# Minibinder design against a phage major capsid protein

The target is a phage major capsid protein.

Target sequence: MAVIKEKDFENNQKLAELKLEADDLGIDYAKNIGLQNLQKKIDGAKGEKAKAKEMKPKKLTDAQVSKLKATSLSKVRIVNMNKENASATTVFSGVHNMKIDLARVIPLNMDIALEEALIQDVEKRMMLIPEAIIGKNGSPTGNFKFVEVPEYAVVRL

Starting binder: SPVYPPIEEFADPAVEAAAYEAMYRMSESDREAFYERAQELSDEYDDPDEFDRAMRELIREAQQ

This is the structural model for those sequences.
Amino acid sequence: MAVIKEKDFENNQKLAELKLEADDLGIDYAKNIGLQNLQKKIDGAKGEKAKAKEMKPKKLTDAQVSKLKATSLSKVRIVNMNKENASATTVFSGVHNMKIDLARVIPLNMDIALEEALIQDVEKRMMLIPEAIIGKNGSPTGNFKFVEVPEYAVVRL
Amino acid sequence: SPVYPPIEEFADPAVEAAAYEAMYRMSESDREAFYERAQELSDEYDDPDEFDRAMRELIREAQQ
Repeated sequence: MAVIKEKDFENNQKLAELKLEADDLGIDYAKNIGLQNLQKKIDGAKGEKAKAKEMKPKKLTDAQVSKLKATSLSKVRIVNMNKENASATTVFSGVHNMKIDLARVIPLNMDIALEEALIQDVEKRMMLIPEAIIGKNGSPTGNFKFVEVPEYAVVRL
Repeated sequence: SPVYPPIEEFADPAVEAAAYEAMYRMSESDREAFYERAQELSDEYDDPDEFDRAMRELIREAQQ
């Protein structure tokens, strides 16, 4: 059972693409604008500039392609592996560079759509955990070594 | 199982966190209804501060 959620996922992908188109057209819009309102603004601007457009195919720059990939949505579930923070229901992620400026509170243990840049930011996080050193008789020595493991498991759906 | 796209940008991350905390405690059908209502509010309010205010009310209602 995922048909209705697949449609919602596709609509949010379209929203990201429309925001790129609106930016290219110089249209101002609120960050929380909905799909319908954004499409309406784009359609209005195109109507006034239809003659100037001439129906040319759009060629994206390398920067625009990189931004589109970084802002594209993927279906994921993020599982907290950090036992010291086991009660956490969210994680905060932000990516701020020359091309993109994204920051979100991300729910854990929930099937979500999330921007690739934020997924990668969470996926790369590591933590150190203690691992008991076992002596030759199979008993713990009382000493520990630290190993590096992922703090979050990202399950791609 | 439903897949939830991002709710559009909140003005206050604390409201965003509270929304997801509330959703975490809901049944799947209640989450779907809550999410749809949140999307309606996102379409209705262009001002992030007004959106956050409406979302705080939605969250409060969901916790009753």

Every structure and binding outcome here comes from prediction, and nothing has been measured.

## Helix 2 and the N-terminal loop

E36->L, in binder helix 2, is predicted to be neutral, so the starting design remains the baseline. The glutamate only grazes target I4, and the leucine only grazes target M1. Binder M23 also loses its packing against target M110, at no evident net cost.

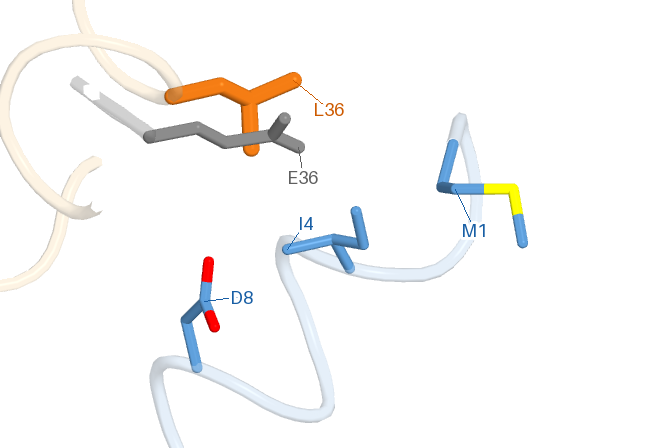
E36->L near target M1, I4 and D8, with the old side chain gray, the new one orange and target residues blue. Each close-up shows one of several predicted models, with close polar atoms joined by dashes; the text counts only contacts that most of the models share.

A11->N scores below the baseline and is dropped. This loop alanine has no stable target contact, yet the asparagine variant cannot be placed reliably. An effect on the loop's own shape is possible.

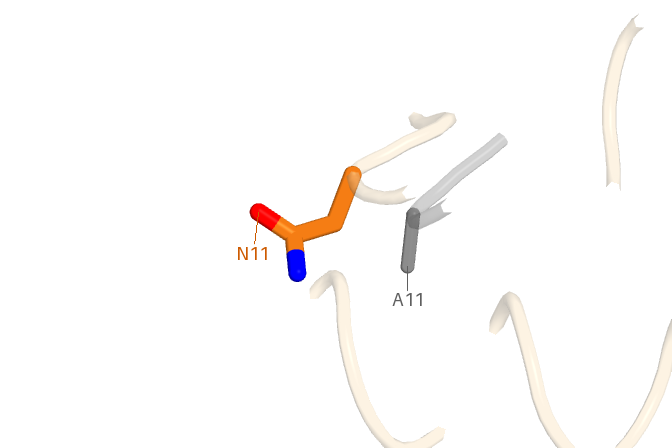
A11->N, with no target residue close enough to draw.

Y4->V/D43->S comes out behind in the prediction and is discarded. Binder Y4 packs against target M110 and forms backbone hydrogen bonds with target D111 and A113, while D43 in helix 2 has no lasting contact. The variant's pose is uncertain. Losing the tyrosine is the likelier cause, though the changes are not tested separately.

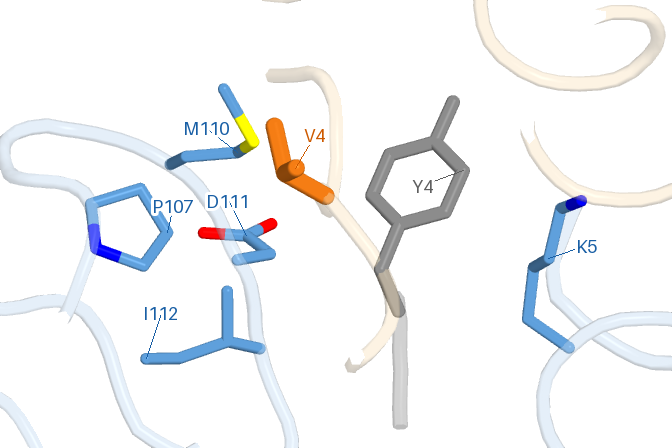
Y4->V, laid onto the earlier pose, near target M110, D111 and I112.

E8->D is predicted to bind more tightly and becomes the baseline. The loop glutamate lies against target L15 and N32 and forms a salt bridge with target K19. Aspartate gives up L15, keeps the others and adds a salt bridge to target R104. The shorter side chain may place its charge better between these basic residues.

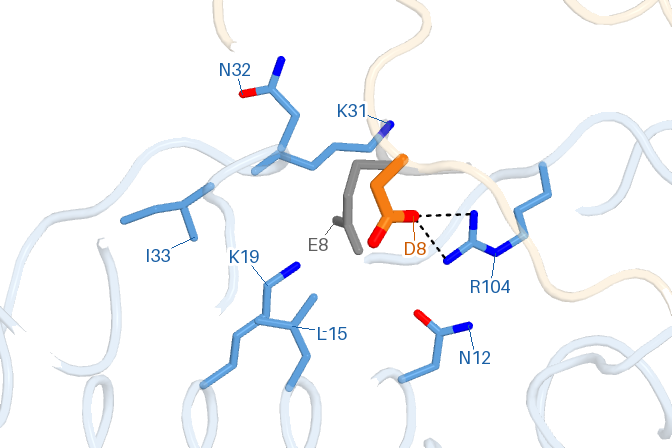
E8->D among target L15, K19, N32 and R104.

## Along the target's strands

E9->I/E16->T/P48->Q is inferior by the score and is set aside. Binder position 9 loses a faint contact with target N32, and position 48 in helix 3 goes from packing against N32 to brushing it. Threonine 16 in helix 1 still rests on target V105, as the glutamate does. A new hydrogen bond from binder S42 to the N32 backbone apparently fails to compensate, and no single change can be blamed.

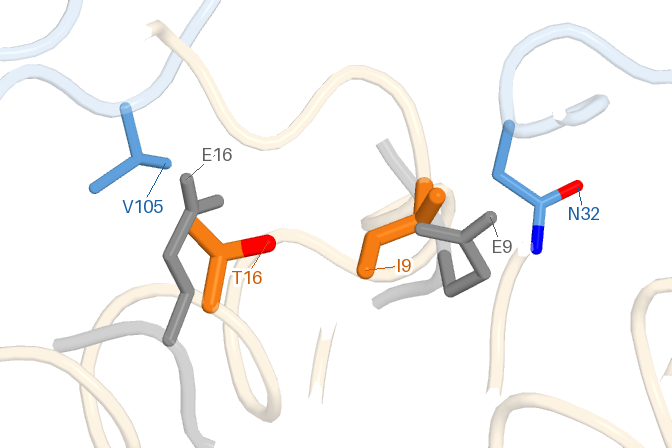
E9->I and E16->T with target N32 and V105.

V3->A/P5->E/A33->S is predicted to be deleterious and is not kept. Binder V3 sits against target K75, D111, I112 and A113, and the smaller alanine no longer reaches A113. Position 5 trades packing on target I4 for a glancing contact with A113, while position 33 stays off the interface. Binder P6 also loses target L73 and A113, and binder Y20 loses target T90. A smaller side chain and a missing proline may together loosen the loop.

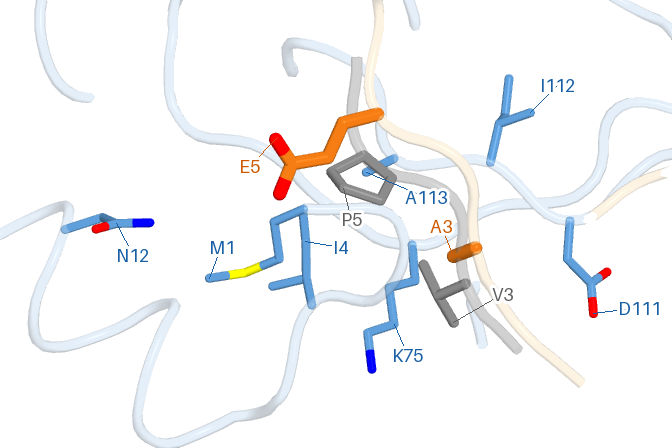
V3->A and P5->E near target I4, K75, D111, I112 and A113.

With I7->G, the design falls far behind in the prediction, and the baseline stands. The isoleucine makes only slight contact with target R104, yet the glycine variant has no dependable pose. Glycine's flexibility may unsettle the loop between binder P6 and D8, which both meet the target.

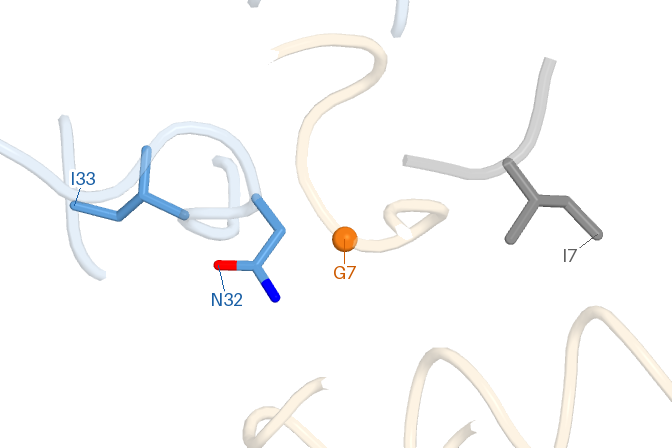
I7->G, laid onto the earlier pose, near target N32 and I33.

## Helix 1 at target T89

E21->D/Y24->S is superior by the score and is carried forward. Both acids at binder position 21 hydrogen-bond to target T89. The tyrosine packs against target T89, L108 and M110 and hydrogen-bonds to the T89 and L108 backbones, whereas serine keeps only the T89 packing. Meanwhile, binder R31 settles against M110. The smaller pair may let the helices seat better, but neither change can be credited alone.

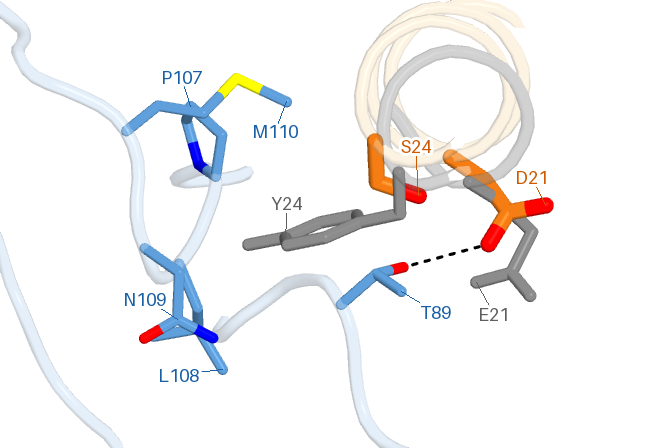
E21->D and Y24->S beside target T89, L108 and M110.

V3->W/D21->Q/S24->M scores far below the baseline and is rejected. It enlarges the binder valine that fits against target K75 and D111 to A113, along with both residues facing target T89. No reliable pose emerges. Crowding is plausible, although position 24 has already accommodated a tyrosine, and the loss of charge at 21 could also matter.

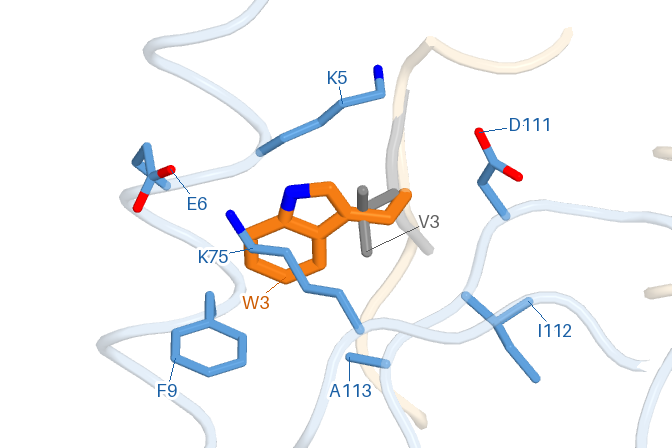
V3->W near target K75, D111, I112 and A113.

## The loop near target R104, D111 and N32

Reverting with D8->E is predicted to weaken binding, so aspartate stays. Here both acids form a salt bridge with target R104, so that bridge alone cannot explain the preference. The longer glutamate swaps target N32 for L15 and approaches the like charge of target E115, while binder P6 loses target L73 and A113. Both comparisons suggest that side-chain length matters.

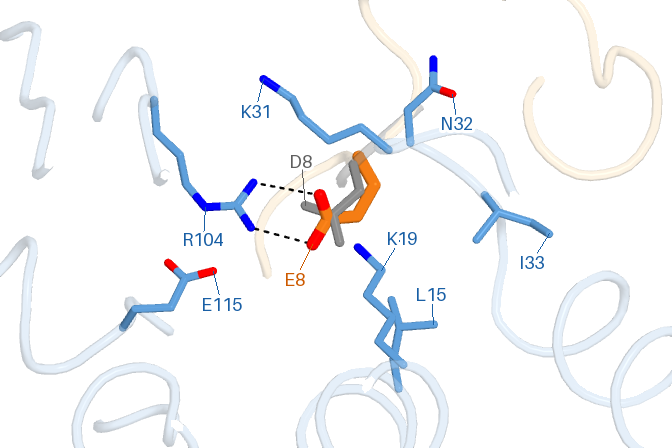
D8->E among target L15, N32, R104 and E115.

Y4->L comes out far behind in the prediction and is dropped. Leucine retains the backbone hydrogen bonds to target D111 and A113, so the contacts leave the loss unexplained. Together with the earlier valine variant, this suggests that an aliphatic side chain cannot replace the tyrosine.

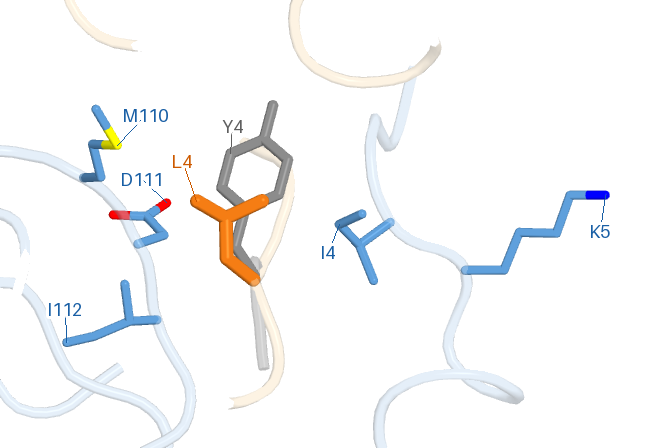
Y4->L beside target M110, D111 and I112.

F10->K/Y20->M is predicted to be strongly deleterious and is discarded. Binder F10 only skims target N32, while Y20 in helix 1 lies against target V105 and P107, a nonpolar surface suited to a flat ring. Without these aromatics the pose is uncertain, and either change could be responsible.

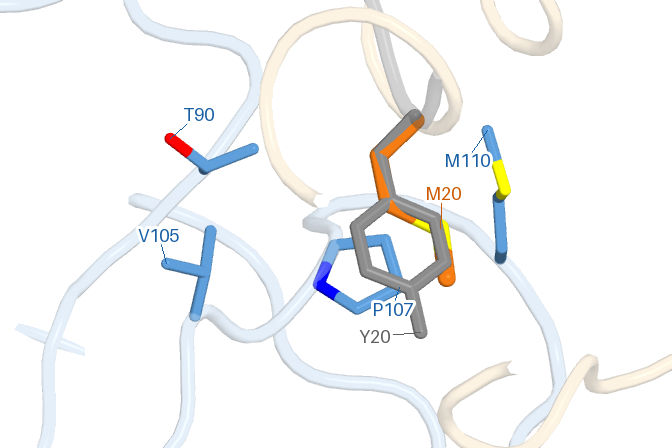
Y20->M, laid onto the earlier pose, near target T90, V105, P107 and M110.

E9->G scores above the baseline and replaces it. Binder position 9 loses a backbone hydrogen bond to target N32 and has no steady contact left, but binder Y4 regains packing against target M110. Flexibility at this point may help the loop settle.

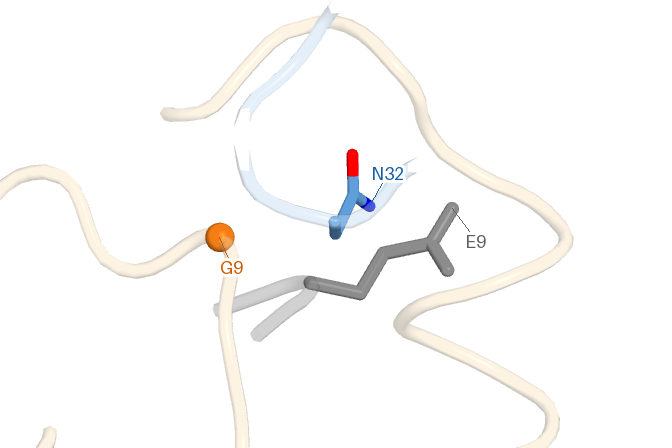
E9->G beside target N32.

## Helix 2 and the adjoining loop

Y45->V scores level with the baseline and is not adopted. This binder loop position loses its backbone hydrogen bond to target N32, which suggests that the bond contributes little.

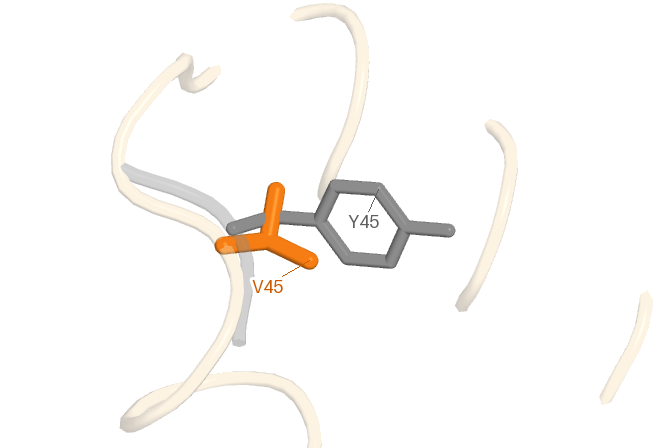
Y45->V, with no target residue near enough to show.

E32->V/E36->L/Q39->D comes out ahead in the prediction and becomes the baseline. Binder E32 only brushes target V3, the other old residues have no stable target contact, and neither do any of the replacements. The contacts therefore do not explain the gain. E36->L alone is neutral in the starting design, but its share here is unknown.

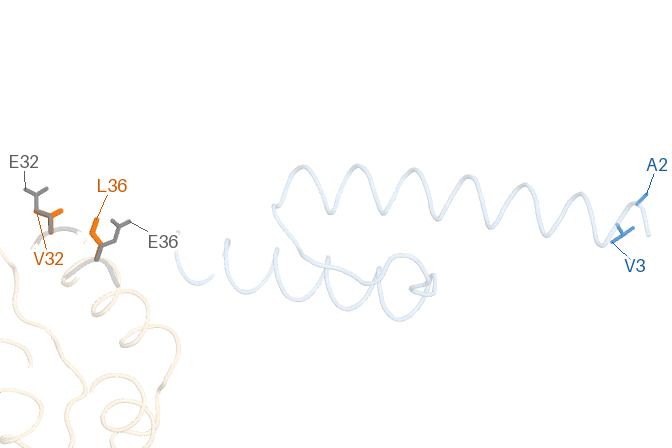
E32->V and E36->L near target A2 and V3.

R31->L is predicted to bind much more weakly, so arginine stays. Both side chains pack against target M110, but with leucine, binder M23 loses that contact. New packing of binder P6 on target A113 and binder Y35 on target K5 accompanies the change. Arginine's length or charge may help hold the helices in place around M110.

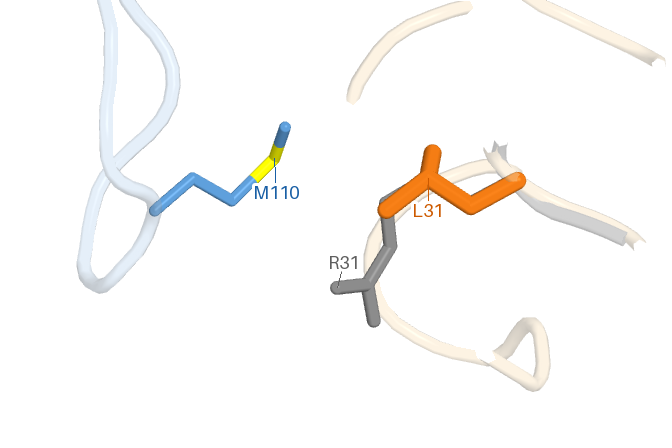
R31->L at target M110, with the old binder laid onto the new pose.

## What the target favors

The best design carries E8->D/E9->G/E21->D/Y24->S/E32->V/E36->L/Q39->D. It scores far above the start, and its interface is predicted with confidence.

Final binder: SPVYPPIDGFADPAVEAAAYDAMSRMSESDRVAFYLRADELSDEYDDPDEFDRAMRELIREAQQ

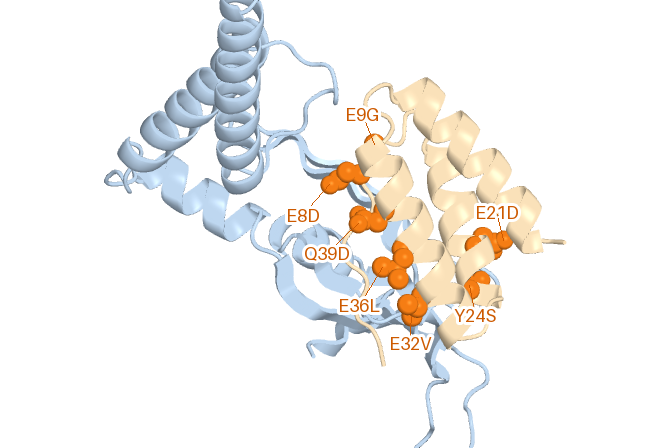
The final complex, with the target pale blue, the binder pale orange and side chains that differ from the start as orange spheres.

The predictions favor an N-terminal loop paired with the target's backbone at D111 and A113. Binder Y4 makes this pairing and appears to need its ring, with S1 hydrogen-bonding to D111 and a medium-sized nonpolar V3 alongside. Binder P6 rests on target L73 and R104, and position 8 does better with aspartate than glutamate facing R104.

On the binder's helices, the favored arrangement places E16 at target V105, aromatic Y20 over target V105 and P107, and the small polar pair D21 and S24 at target T89. Binder M23 and R31 cover target M110. Evidence for binder positions 3, 16, 20, 21 and 24 comes only from combined changes.

The predictions argue against aliphatic replacements for binder Y4 or R31, glycine at 7, asparagine at 11, and enlarging 3, 21 and 24 together. Glycine is favored at 9, while contacts with target N32 appear largely dispensable.